User: The target is a LytTR family transcriptional regulator from Cyclobacteriaceae, possibly a single domain of it: MNPKTEVPTKPIQYKVLDNIHPGRIAIPTLEGFEILHVAKILRCEANGNYTKIIYDGNNFPIMVSRQLKCLENALLKSGFLRIHHSHLINPLYIKKILKSEGGQVEMEDGTKIRISKNKDEIIEILFNSFEKI

The starting design is a 78-residue minibinder: SLKFYLDGDYAQAQLKVKGKAYAINAEKDPKTGKFKVFEVLADDGNIKEIPISELGFDPKEELTLEELKEKAKKLHNQ

Modelled complex:
Amino acid sequence: MNPKTEVPTKPIQYKVLDNIHPGRIAIPTLEGFEILHVAKILRCEANGNYTKIIYDGNNFPIMVSRQLKCLENALLKSGFLRIHHSHLINPLYIKKILKSEGGQVEMEDGTKIRISKNKDEIIEILFNSFEKI
Amino acid sequence: SLKFYLDGDYAQAQLKVKGKAYAINAEKDPKTGKFKVFEVLADDGNIKEIPISELGFDPKEELTLEELKEKAKKLHNQ
Repeated sequence: MNPKTEVPTKPIQYKVLDNIHPGRIAIPTLEGFEILHVAKILRCEANGNYTKIIYDGNNFPIMVSRQLKCLENALLKSGFLRIHHSHLINPLYIKKILKSEGGQVEMEDGTKIRISKNKDEIIEILFNSFEKI
Repeated sequence: SLKFYLDGDYAQAQLKVKGKAYAINAEKDPKTGKFKVFEVLADDGNIKEIPISELGFDPKEELTLEELKEKAKKLHNQ
């Protein structure tokens, strides 16, 4: 009746515990997964039943079968901002912050997005996020 | 190289034809399990939508996953 304590398999615990790899996400492909660097994601855009991921170094937006809210949650710790019901952006790729139309962000890919979700909070975050000289 | 994203009801092939980059976006009908191409993008310095027929796809044609894979492979590096 001695319940045998199974020895943990030490080598794999480090890989699977709780923090897989901050700053990385896996995108399903035909043959498995492609691992993206979160720091290279410029923005995510809702498009009906899917989300487009605009990724630096990829010619085309990547389609994922996830709602934008899901990506917002997955990218929460990486500083992404939900500035519009259809747009989640990486502040590292902001090119301009524009005063027109109550506040807009122009991204490095040239896309202009009006700040329409949590406007006062987002404007305060953006105002405080960059060194001013 | 040929990249093939497959997530839920969506497939995207990214490929090159004669040095030009293209993306082929397709959506699966869950009832039939077959795909229809609904968008083709080209990169000529700017990403733009082109007629699906320019790469030989018919927007009304239903394709199995294997047929979509084979068409993408045939186009790639032509």

Where do they meet?

Advisor: The binder's first strand pairs its backbone with target P28 and L30, while binder K3 and D7 form salt bridges with target E34 and R66, respectively. Other binder strands surround target F60 and cover target Y50 and M63. All structures and binding changes here are computed predictions, not measurements. Each round is compared with the reference, the best design so far.

User: With E27K, would the binder hold onto the target more firmly?

Advisor: Yes, a firmer hold is predicted, and E27K enters the reference. Neither glutamate nor lysine makes a steady target contact from this third-strand position, so the contacts don't explain why reversing the charge helps.

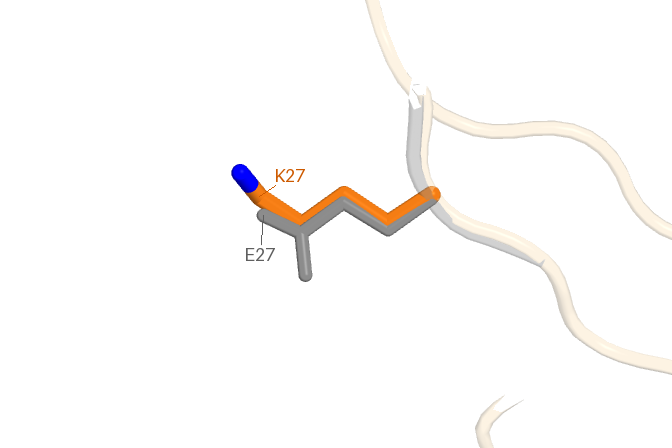
E27K is shown with the old side chain in gray and the new in orange, with no target residue (blue in close-ups) near enough to draw. Dashes in these pictures mark polar contacts in a single prediction; a bond that most other predictions lack is treated as absent in the text.

User: Could Y22L weaken the interaction?

Advisor: Yes, it likely weakens it greatly, so Y22 stays. This third-strand tyrosine only grazes target F60, yet with leucine the binder cannot be placed reliably. So little contact doesn't account for so large a loss.

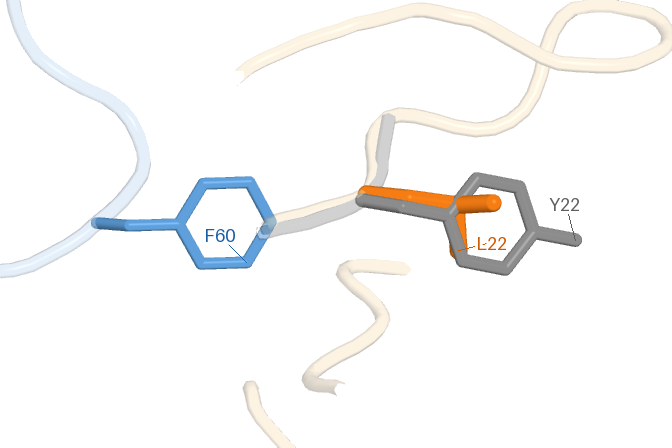
Y22L is shown with target F60.

User: Is Y10I a gain-of-affinity replacement?

Advisor: Yes, predicted affinity improves, and Y10I is carried forward. On the second strand, tyrosine rests against target Y50 and M63. Isoleucine keeps both and, in this model, also reaches target V64 and S65. Binder D9 gains packing and a hydrogen bond with target Y50, while binder N25 and F38 leave target M63. The smaller, branched side chain may let the neighboring loop settle closer.

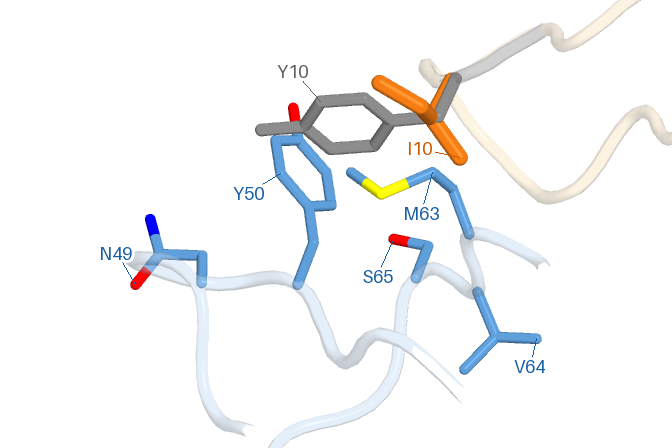
Y10I is shown with target N49, Y50, M63, V64 and S65.

User: Can you tell me whether D9V damages the interface?

Advisor: No, binding likely holds about level, and the reference keeps D9. Valine in this loop gives up aspartate's hydrogen bond to target Y50 but lies against target Y50 and S65. Binder D7 gains a hydrogen bond to target S65, losing its contact with target V64 and its salt bridge to R66. These exchanges may roughly cancel.

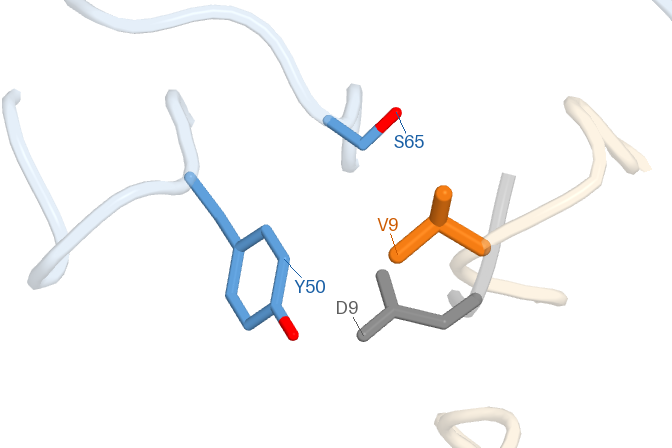
D9V appears beside target Y50 and S65.

User: Would D7E/A11V/A23L give a firmer hold?

Advisor: No, a far weaker one is predicted, and the set is dropped. In the reference, binder D7 fits against target P28, V64 and S65 and pairs with R66, binder A23 touches target F60, and binder A11 has no lasting contact. All the replacements add bulk, so crowding is plausible, but the variant has no dependable bound structure and none can be singled out.

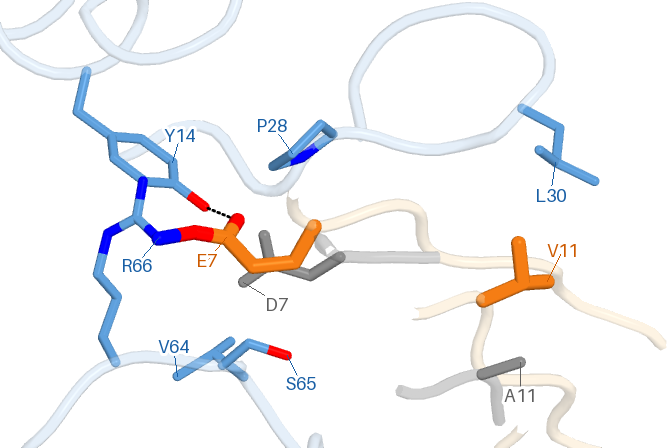
D7E and A11V are shown with target Y14, P28, L30, V64, S65 and R66.

User: Could Q12W weaken binding?

Advisor: Yes, it likely weakens it severely, so Q12 remains. This second-strand glutamine hydrogen-bonds to the backbone of target P61. With tryptophan, no convincing binding arrangement emerges. Its large, rigid ring may not fit where a slim amide reaches the backbone.

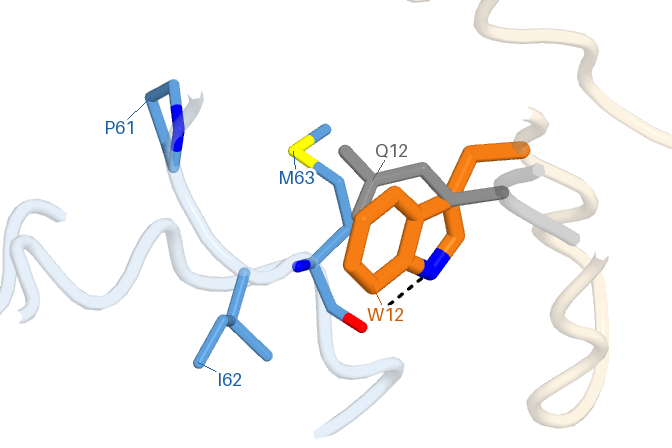
Q12W appears with target P61, I62 and M63.

User: Does Y5K raise affinity?

Advisor: No, it sharply reduces predicted affinity and is not kept. Binder Y5, on the first strand, lies against target I27, T29, E34 and I62 and hydrogen-bonds to E34 and N58. Lysine offers only a salt bridge to target E34. The binder shifts, bringing its E39 to target K52, and its F4 and L6 lose their backbone pairing with the target. The ring probably helps hold this strand in register.

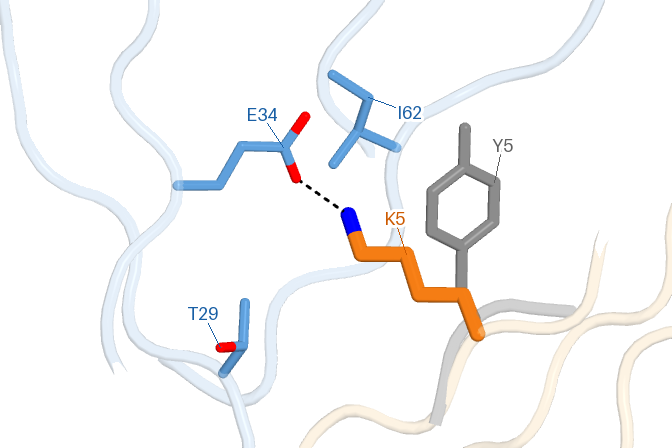
Y5K is shown with target T29, E34 and I62, the old binder overlaid on the new pose.

User: Can you say whether Q14Y harms the interface?

Advisor: Yes, binding likely suffers badly, and Q14 stays. On the second strand, glutamine hydrogen-bonds to target N58 and touches target F60. Tyrosine keeps that packing and bonds to the backbone of target F60 and P61, but no longer to N58. The lost bond or the added bulk may outweigh the new contacts.

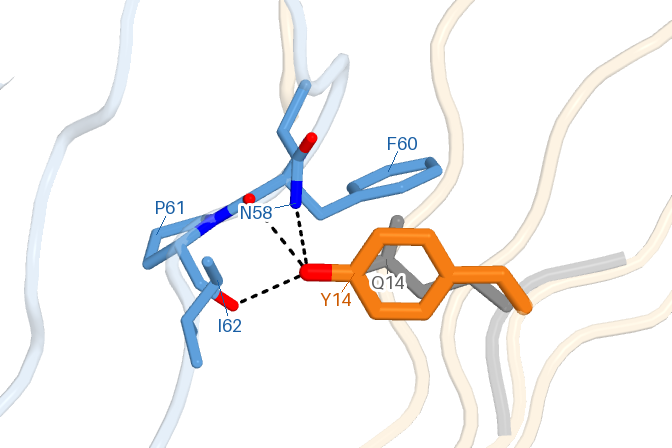
Q14Y is shown with target N58, F60, P61 and I62.

User: Would the binder grip more firmly with Y5R?

Advisor: No, it is expected to grip far less firmly, so the reference stands. Arginine forms a salt bridge with target E34, touches I62 and bonds to the backbone of M63, but lacks tyrosine's contacts with target I27 and T29. The original strand pairing breaks, with binder L6 moving from target P28 to L30. As with lysine, a complementary charge seems a poor substitute for the ring.

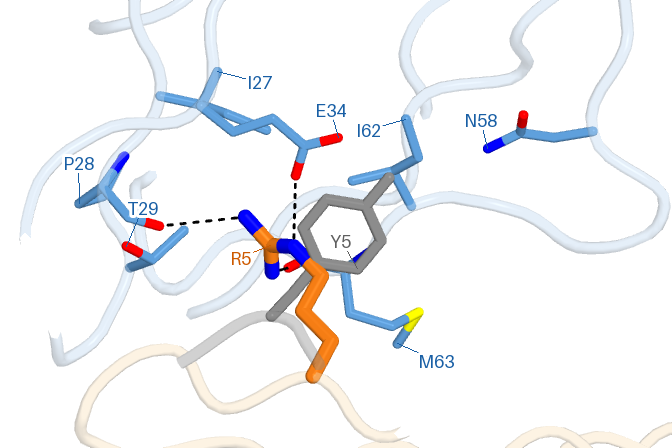
Y5R appears among target I27, P28, T29, E34, N58, I62 and M63.

User: Could L6I/Q14Y/K69R weaken the interaction?

Advisor: Yes, it likely weakens it greatly, and none is retained. Binder I6 preserves leucine's backbone bond to target P28, and both I6 and R69, on the binder's helix, still touch target L30. Binder Y14 again lacks the bond to target N58, as now does binder Y5. Q14Y could suffice for the loss, given its result alone, and the other replacements' effects are unresolved.

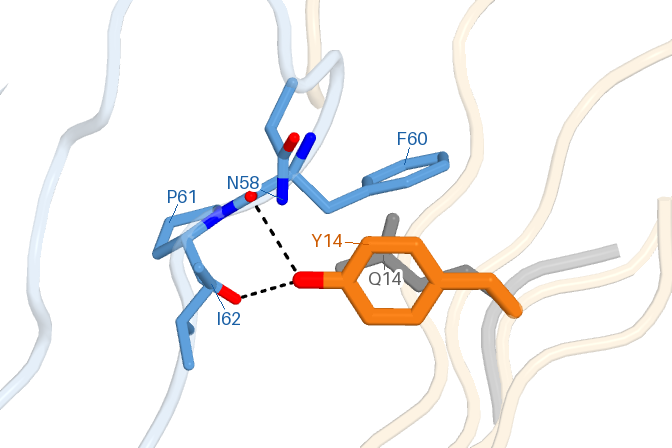
Q14Y from this set is shown with target N58, F60, P61 and I62.

User: Is Y22F/D43A/K69E a gain-of-affinity combination?

Advisor: Yes, computed affinity improves, and all three join the reference. Binder F22 skims target F60 as tyrosine does. Binder A43, on the fourth strand, gives up a hydrogen bond to target N59 but stays against F60. Binder E69 still touches target L30, despite the like charge of target E31 nearby. Elsewhere, binder K3 gains hydrogen bonds to target N58 and the G57 backbone, and binder Q12 meets target M63. The overall fit may be closer, but no single replacement can take the credit.

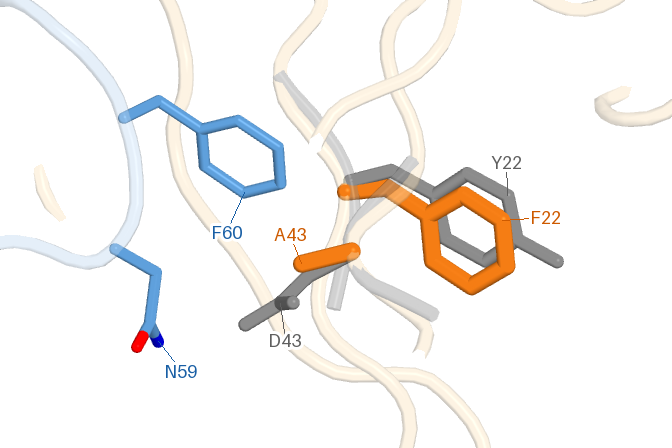
D43A and Y22F are shown with target N59 and F60.

User: Can you tell whether I10Q damages the interface?

Advisor: Yes, binding likely suffers heavily, so I10 stays. Glutamine still touches target Y50 and M63, but binder D7, D9 and Q12 lose their packing against target V64, Y50 and M63, respectively. A flexible polar side chain may support this largely nonpolar patch less well.

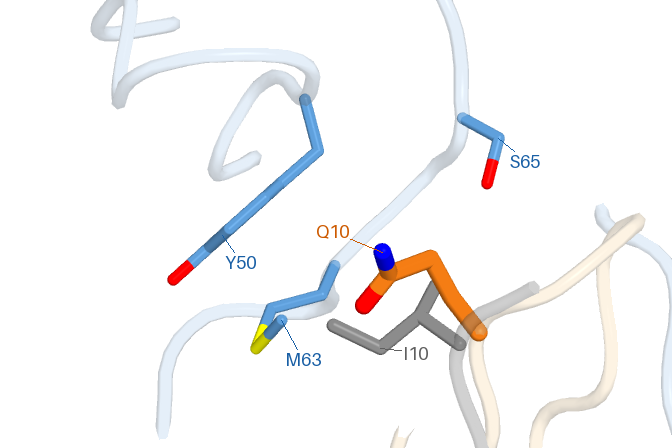
I10Q appears with target Y50, M63 and S65.

User: Would I10F make the binder hold more firmly?

Advisor: No, the predicted hold is far weaker, and the reference is unchanged. Phenylalanine also meets target Y50 and M63, yet binder D9 loses its bond and packing with target Y50, and binder Q12 leaves target M63. Together with the tyrosine comparison, this suggests that shape matters here as well as hydrophobicity.

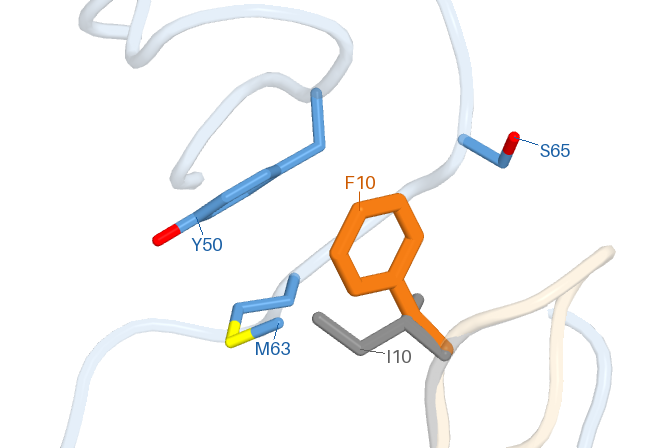
I10F is shown with target Y50, M63 and S65.

User: Could L6V/Q14Y/I47L loosen the interaction?

Advisor: Yes, it likely loosens it a great deal, and the set is left behind. Binder V6 keeps leucine's contacts with target P28 and L30, and binder L47, on the fifth strand, stays against target F60. Binder K3, Y5 and position 14 all lose hydrogen bonds to target N58. Q14Y is again the leading suspect, though the others may contribute.

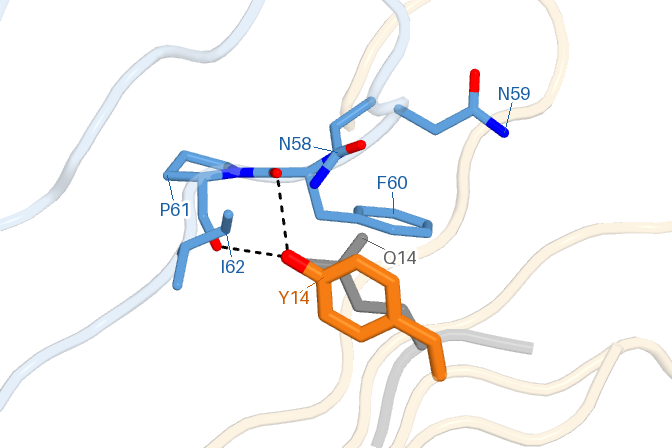
Q14Y appears with target N58, N59, F60, P61 and I62.

User: Does I10G increase affinity?

Advisor: No, it reduces predicted affinity, so isoleucine remains. Glycine makes a backbone hydrogen bond to target S65 but has no side chain to cover target Y50 and M63. Binder N25 and F38 return to target M63, which may be why the loss is milder than with glutamine or phenylalanine.

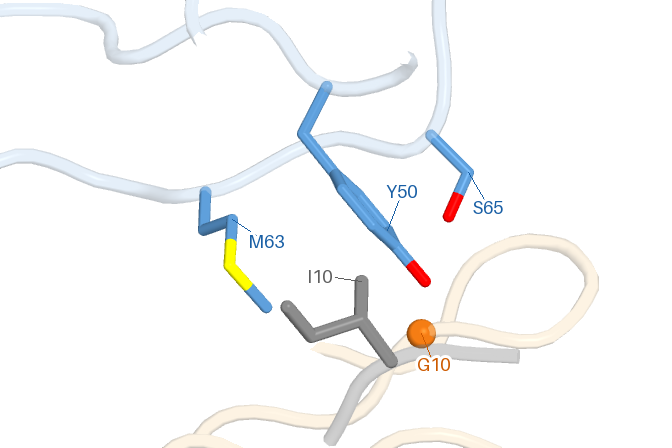
I10G is shown beside target Y50, M63 and S65.

User: Can you tell me whether K3Q/F4M/I10S hurts the interface?

Advisor: Yes, binding likely suffers greatly, and the reference stands. The set removes the binder's charge facing target E34, its ring against target L30 and its branched side chain on target Y50 and M63. Any of these could matter, and the modelled complex is too uncertain to show new contacts.

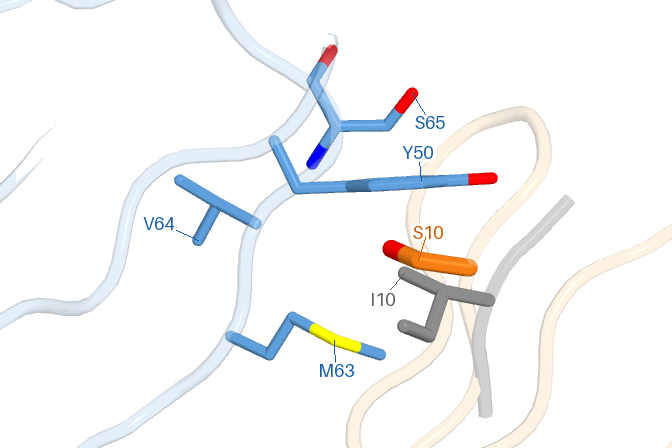
I10S is shown with target Y50, M63, V64 and S65.

User: With F22V, would the binder hold on more firmly?

Advisor: No, it should hold about as firmly as before, and F22 stays. Both residues only brush target F60. A ring appears unnecessary here in this reference, which leaves the earlier loss with leucine unexplained.

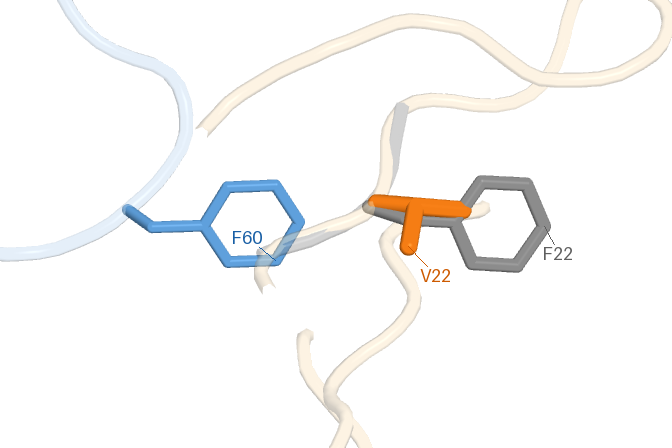
F22V appears with target F60.

User: Which design comes out best, and what does this target want from a binder?

Advisor: The best carries Y10I/Y22F/E27K/D43A/K69E and is predicted to bind far better than the start, with a confidently modelled interface. Its sequence is: SLKFYLDGDIAQAQLKVKGKAFAINAKKDPKTGKFKVFEVLAADGNIKEIPISELGFDPKEELTLEELEEKAKKLHNQ

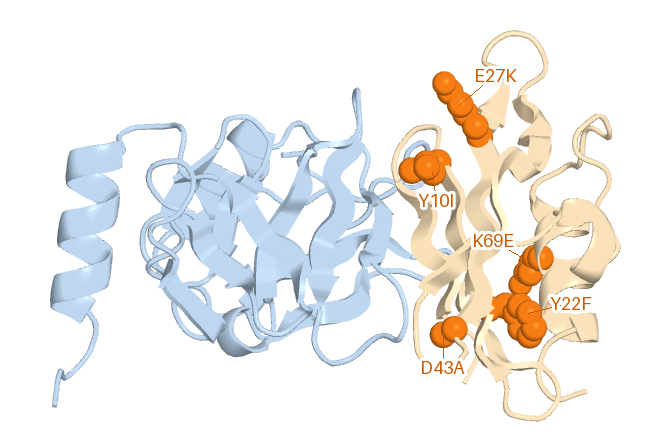
The whole final complex shows the target in pale blue and the binder in pale orange, with side chains that differ from the start as orange spheres.

The predictions favor a first strand paired with target L30 and P28 through the backbones of binder F4 and L6. Between them, binder Y5 supplies both aromatic packing and hydrogen bonds. Binder K3 and D7 complement target E34 and R66, although neither is tested alone.

On the binder's second strand, they favor branched, nonpolar isoleucine at 10 against target Y50 and M63, and slender glutamines at 12 and 14 for bonding to the target's backbone and N58. Target F60 sits among binder A21, A23, L41, A43 and I47, all small or aliphatic. Lysine is preferred to glutamate at binder 27 for reasons the contacts don't reveal, and binder positions 9 and 22 tolerate valine.

In the binder, the predictions disfavor lysine or arginine at 5, aromatic residues, glutamine or glycine at 10, tryptophan at 12, tyrosine at 14 and leucine at 22. Several of these keep or add contacts of their own while their neighbors lose theirs, so a replacement is best judged across the whole interface.